Designing a minibinder against the recombination enhancement function nuclease

The target was the recombination enhancement function protein, a DNase.

Target sequence: MRSGWRLSDIMQSIINGNRKDRCYICGRYGSMQEHHMMHGTANRRNAEHYGLKVYLCPRCHHRVHCEPGGELDLELKKLAQAEFERKWGHKEWMKVFQKNYL

Starting binder sequence: QSRERRERQKQEAKIIKKTMQQLKKIFKKKAKKASGKKKKLLKESIKAAEKNIAKLQKAIENPDEEFDYDLDDFEDHIEYLIEYVL

Folding the sequences together gives this model.
Amino acid sequence: MRSGWRLSDIMQSIINGNRKDRCYICGRYGSMQEHHMMHGTANRRNAEHYGLKVYLCPRCHHRVHCEPGGELDLELKKLAQAEFERKWGHKEWMKVFQKNYL
Amino acid sequence: QSRERRERQKQEAKIIKKTMQQLKKIFKKKAKKASGKKKKLLKESIKAAEKNIAKLQKAIENPDEEFDYDLDDFEDHIEYLIEYVL
Repeated sequence: MRSGWRLSDIMQSIINGNRKDRCYICGRYGSMQEHHMMHGTANRRNAEHYGLKVYLCPRCHHRVHCEPGGELDLELKKLAQAEFERKWGHKEWMKVFQKNYL
Repeated sequence: QSRERRERQKQEAKIIKKTMQQLKKIFKKKAKKASGKKKKLLKESIKAAEKNIAKLQKAIENPDEEFDYDLDDFEDHIEYLIEYVL
């Protein structure tokens, strides 16, 4: 088993339940698009670095982006903050992203 | 100082709105030639852009009111449209 390859993929996203073959929102299987849960040039770079990303089907990815700051978008940002803080704490979240969603 | 920041946000919102209007025009032209799932995606994207343009226009017209939206989210909407819809 090539555990390093699979562990590397898992460590790039810290979101529990995230799967490359399944939409994080609707649970459908298929071809997925990678969604960075934090927006803005610096925030998107940090979202990549800290693994704050999920796989979404094209329909759900479209729904999230077409309503900026909408319910789905905000729920994903809250999840990203919760998972980040579990690993690095609230103080570090505020240092990196400067905005509290929780 | 807060007046200068609100003026800067207003100018940024105008730029974002203009970019969305340009994308909407492109999508309208592409939708005329498209069929099936691509046509549906383009039509839905046009409607979303119209809704978001309206939100930005309200912020531009009412600079003294609190802007409830994060402009980074609207910039990301543009980047999504370019990457996945265009």

All structures and changes in binding described here were computed, and none was measured.

The first trial made p.Lys51Glu + p.Lys55Tyr + p.Asp73Ile in the starting binder. Lys51 had formed a salt bridge with target Glu67, which Lys55 only grazed. Binder Asp73, in helix 3, had hydrogen-bonded to target His39, rested on Pro68 and paired with Lys77, close to the target's own Asp73. Predicted binding was greatly reduced, and no reliable complex emerged. Charge repulsion at Glu67 and lost polar contacts at binder position 73 were plausible causes, but could not be separated.

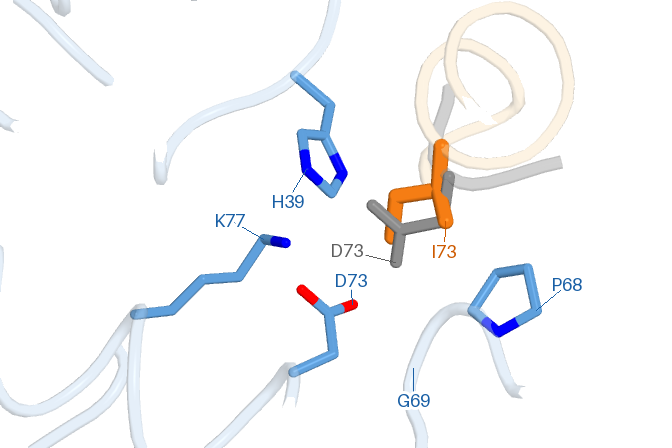
The p.Asp73Ile site with target His39, Pro68 and Lys77, showing the old side chain in gray, the new in orange and target residues in blue. Throughout, dashed lines are the polar contacts of just the one model drawn; a bond that most other predictions lack is treated as absent in the text.

The second trial made p.Asp73Ser alone, replacing the same partner of target His39 and Lys77. Predicted binding was essentially unchanged. Serine hydrogen-bonded to both and lay against His39 and Pro68, suggesting that a small hydroxyl group could stand in for the charge.

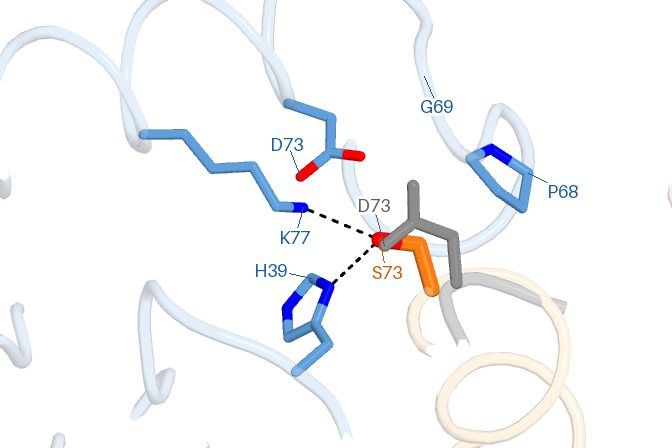
The p.Asp73Ser site with target His39, Pro68 and Lys77.

Next came p.Phe74Pro, at a helix 3 residue that leaned on target Pro68. This greatly reduced predicted binding, leaving no dependable model of the complex. Proline lacks both the aromatic surface and a backbone amide hydrogen, so it may have weakened the packing and distorted the helix.

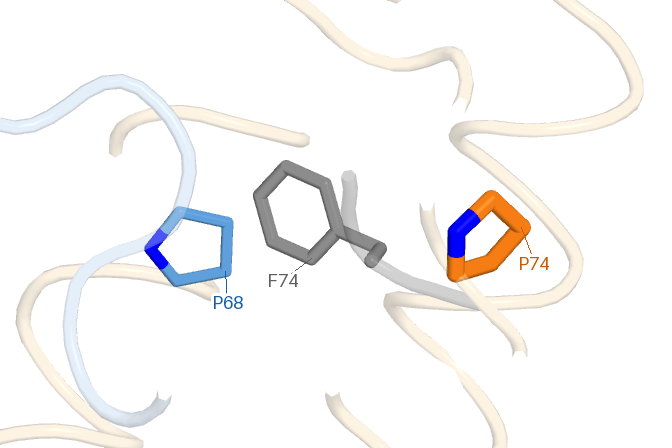
The p.Phe74Pro site with target Pro68.

With p.Asp73Leu, the fourth trial returned to the aspartate that bonded to target His39 and Lys77. Predicted binding was sharply reduced. Leucine touched His39 and Pro68 but could form neither a hydrogen bond nor a salt bridge. Set beside serine, it implied that nonpolar contact was not enough here.

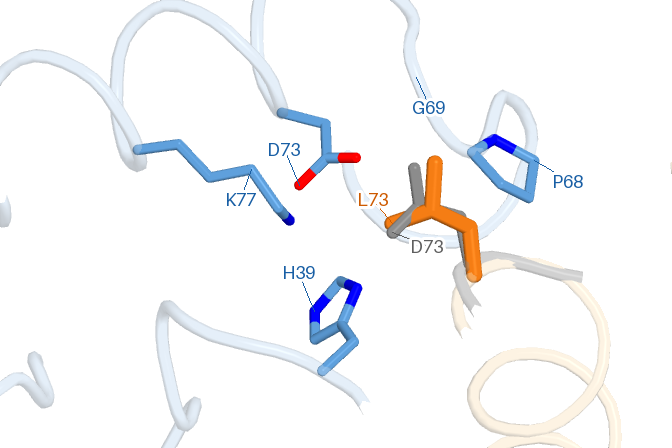
The p.Asp73Leu site with target His39, Pro68 and Lys77.

The substitution p.Asp70Arg reversed the charge of a loop residue paired with target Lys99. It left predicted binding about unchanged. Arginine found no lasting partner, but binder Glu66 took over the salt bridge and binder Tyr69 hydrogen-bonded to the backbone of target Gln98, which probably offset the loss.

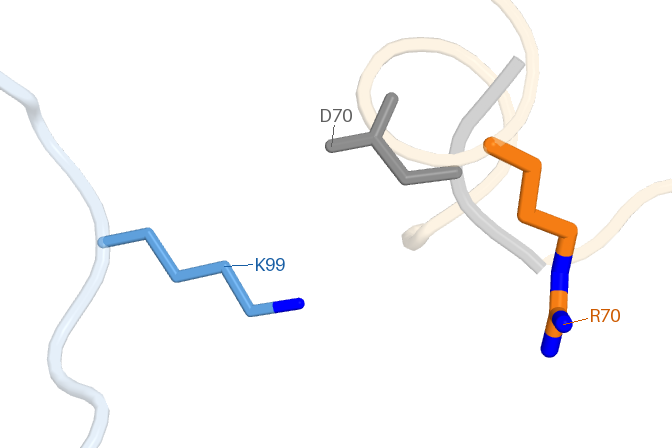
The p.Asp70Arg site with target Lys99.

In the sixth trial, p.Asp70Glu lengthened that same acidic partner of target Lys99. Predicted binding was reduced. Glutamate kept the salt bridge and packed against the lysine, while binder Tyr69 gained contact with target Pro68 and binder His77 lost it. The longer side chain may have shifted the neighboring interface, though the contacts gave no clear explanation.

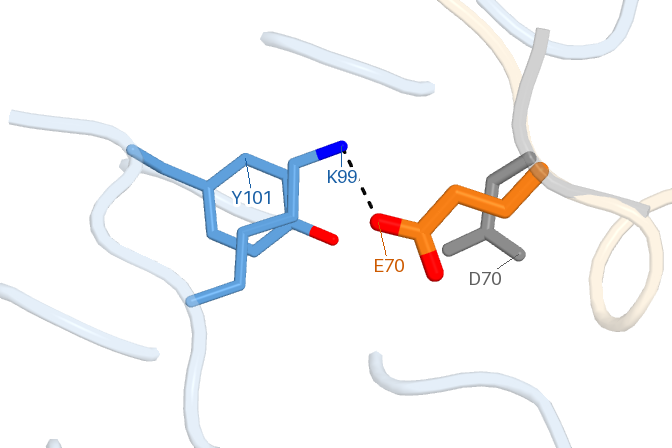
The p.Asp70Glu site with target Lys99 and Tyr101.

The seventh trial, p.Asp76Leu, replaced a helix 3 residue that touched target His39 and formed a salt bridge with Arg44. Predicted binding was heavily reduced, and the binder could not be placed with confidence. Leucine presumably offered a poor substitute for a carboxylate beside the positively charged arginine.

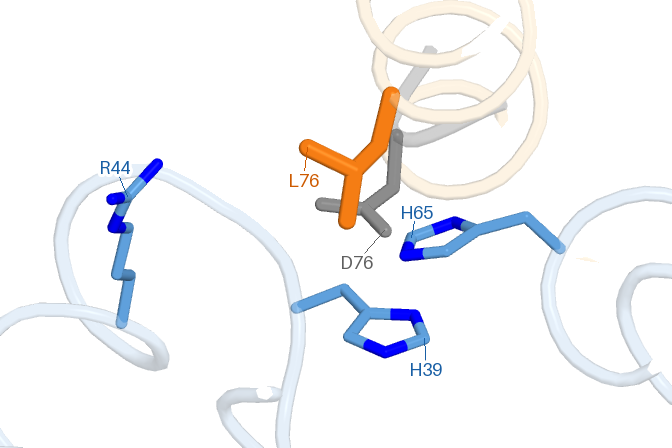
The p.Asp76Leu site with target His39, Arg44 and His65.

In helix 2, p.Glu44Val altered a residue that only brushed target His62. Predicted binding remained effectively unchanged. Valine settled against the histidine, but this added contact apparently contributed little.

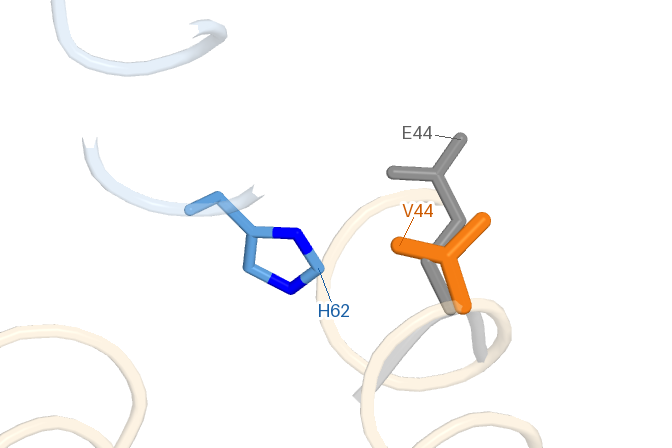
The p.Glu44Val site with target His62.

The ninth trial combined p.Ala48Ile + p.Asp73Phe + p.Asp76Gln. Ala48 had sat against target Cys66, while the aspartates had paired with target Lys77 and Arg44, respectively, and both contacted His39. Predicted binding was greatly reduced, with no trustworthy arrangement of the two chains. The loss of these acids echoed the leucine trials, although crowding at Cys66 could also have contributed.

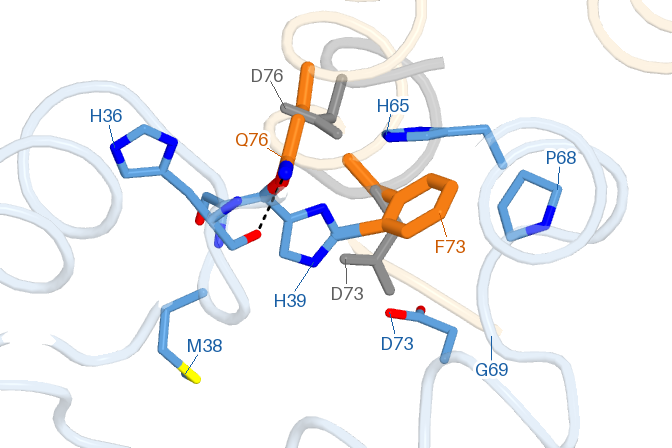
The p.Asp73Phe + p.Asp76Gln sites with target His39, His65 and Pro68.

The tenth trial made p.His77Ser in helix 3, where the histidine had lain against target His65 and Pro68. Predicted binding was greatly improved, and this variant replaced the starting binder as the best design so far. Serine kept the Pro68 contact and hydrogen-bonded to the backbone of His65. A small side chain probably fitted this spot better than a ring, bringing its hydroxyl within reach of the target's main chain.

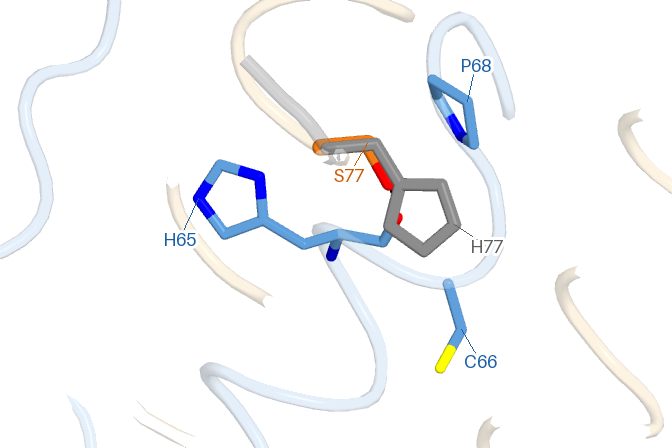
The p.His77Ser site with target His65, Cys66 and Pro68.

To that design, the next trial added p.Lys55Arg + p.Pro63Ala + p.Leu81Phe, in helix 2, the following loop and helix 3, respectively. None of the old residues had persistent contact with the target there. Predicted binding was improved, making this the best design so far and the basis for subsequent trials. Arg55 hydrogen-bonded to the backbone of target Pro68, Phe81 covered His65 and Cys66, and Ala63 made no stable contact. Binder Lys51 also regained its salt bridge to target Glu67, while binder Asp76 lost a hydrogen bond to the backbone of target Gly40. The reach of arginine and the broad ring of phenylalanine may each have helped, but neither was tested alone.

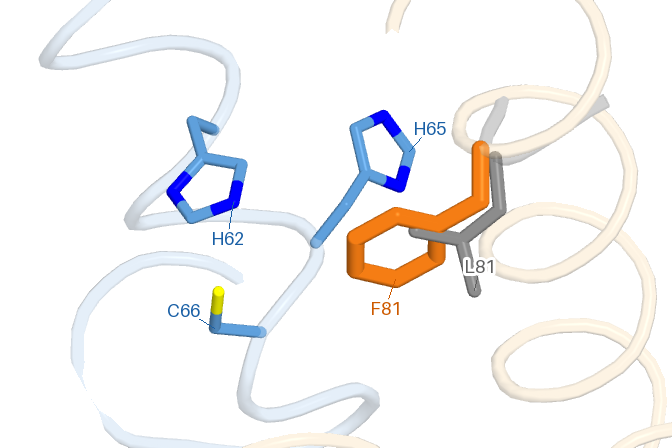
The p.Leu81Phe site with target His62, His65 and Cys66.

The twelfth trial made p.Ser45Gln + p.Tyr80Leu + p.Tyr84Leu. Ser45 had hydrogen-bonded to target His62. Tyr80 had nestled among target His61, His62 and His65, bonding to the His62 backbone, and Tyr84 had rested on Gln33 and His61. The combination strongly reduced predicted binding. Gln45 retained the hydrogen bond, but Leu80 touched only His65 and Leu84 scarcely reached His62. Binder Asp73 also lost its hydrogen bond to target His39, while binder Asp76 gained one. Loss of aromatic coverage over the histidines seemed the likeliest cause, though no substitution was isolated.

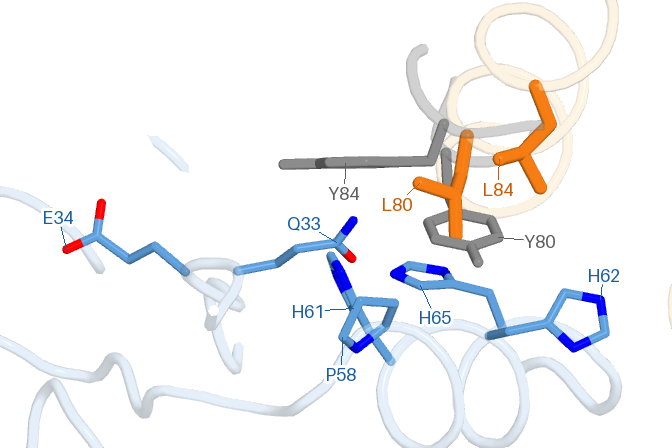
The p.Tyr80Leu + p.Tyr84Leu sites with target Gln33, His61, His62 and His65.

Then came p.Lys51Tyr + p.Asn52Lys + p.Tyr80Ser. Lys51 had paired with target Glu67, Asn52 had bonded to the Cys66 backbone and touched Pro68, and Tyr80 had spanned the target's histidine cluster. Predicted binding was greatly reduced, and the binder's position became uncertain. Any of these changes could have removed an anchor.

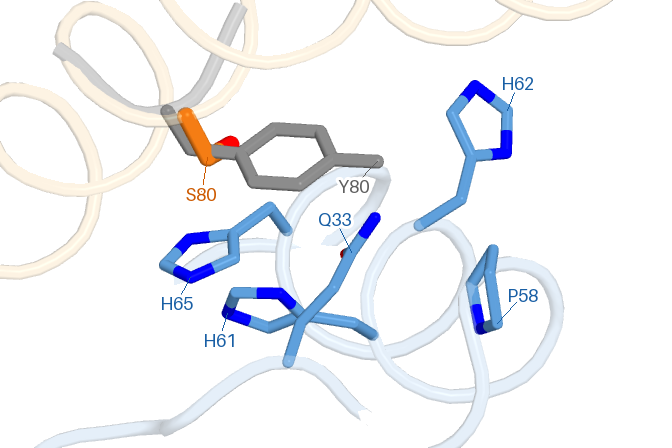
The p.Tyr80Ser site, laid onto the earlier design's pose, with target His61, His62 and His65.

The fourteenth trial tested p.Arg55Lys + p.Asp73Ser + p.Phe74Tyr. All three old residues had contacted target Pro68, Arg55 through a hydrogen bond to its backbone, and binder Asp73 had also engaged His39, Gly69 and Lys77. Predicted binding was largely unchanged. Lys55 paired with target Glu67, Ser73 hydrogen-bonded to His39 and Lys77, and Tyr74 stayed on Pro68. Binder Asp70 picked up a salt bridge to target Lys77. Similar chemistry at each position seemed to preserve the interface.

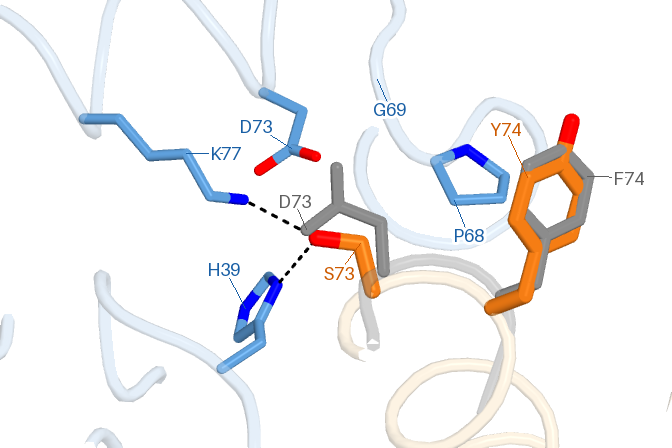
The p.Asp73Ser + p.Phe74Tyr sites with target His39, Pro68 and Lys77.

In helix 1, p.Lys30Leu replaced a residue with no sustained target contact. Predicted binding was practically unchanged. Leucine made no such contact either, as expected for a position away from the interface.

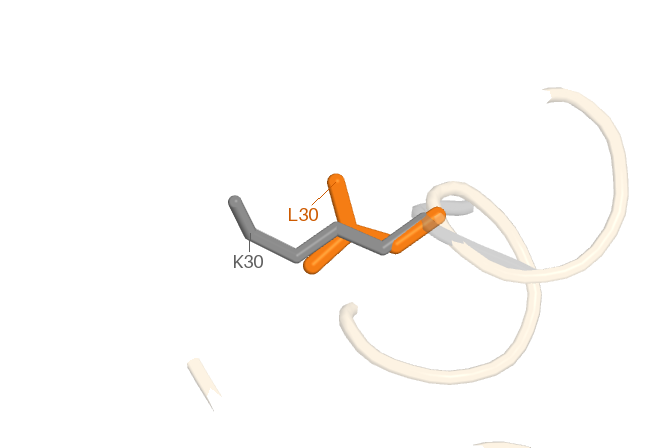
The p.Lys30Leu site, with no target residue near enough to be drawn.

The sixteenth trial made p.Arg55Ala + p.Asp70Gly + p.Asp73Lys. The old residues had bonded to the target's Pro68 backbone, to Lys99, and to His39 and Lys77, respectively. Predicted binding was greatly reduced. Ala55 and Gly70 had no lasting partners, and Lys73 lay against target His39, Pro68 and Gly69 without the former polar bonds. Binder Lys51, Ser77 and Phe81 also lost contacts. Placing a positive charge near target Lys77 may have compounded these losses, but its share was unknown.

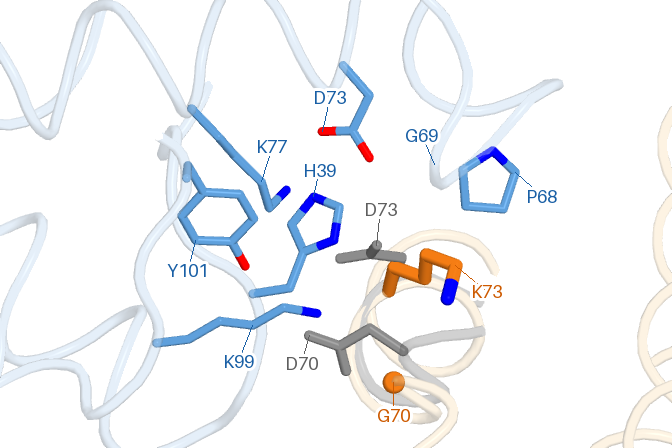
The p.Asp70Gly + p.Asp73Lys sites with target His39, Pro68, Lys77 and Lys99.

The best design overall came from the eleventh trial and carried p.Lys55Arg + p.Pro63Ala + p.His77Ser + p.Leu81Phe. Its predicted binding was greatly improved over the start, and its interface was modelled with confidence.

Final binder sequence: QSRERRERQKQEAKIIKKTMQQLKKIFKKKAKKASGKKKKLLKESIKAAEKNIARLQKAIENADEEFDYDLDDFEDSIEYFIEYVL

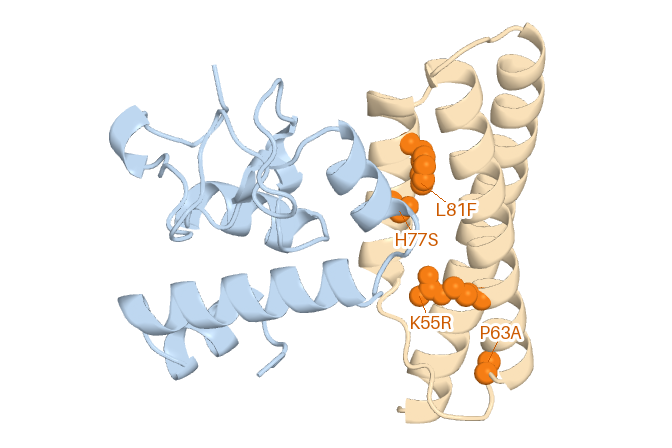
The whole final complex, with the target in pale blue, the binder in pale orange and side chains that differ from the start as orange spheres.

The predictions favored a binder whose helices 2 and 3 met the target from His61 to Pro68. The clearest gain came from a small hydroxyl side chain at binder position 77, bonded to the target's His65 backbone. Around it, they favored aromatic rings at binder positions 74, 80, 81 and 84, covering target Pro68, Cys66 and the histidines, although the evidence for the last three came from combined substitutions. On helix 2, likewise judged only in combination, they favored a small residue at 48, lysine at 51 for target Glu67, asparagine at 52 for the Cys66 backbone and a long basic side chain at 55.

Near target His39, the predictions favored a short hydrogen-bonding residue, aspartate or serine, at binder position 73, and aspartate at 76 opposite target Arg44. Binder positions 30 and 44 tolerated the changes tried, and 70 accepted arginine. The substitutions to avoid were leucine at 73 or 76, proline at 74, glutamate at 70, and combinations that stripped away the tyrosines or several polar anchors at once.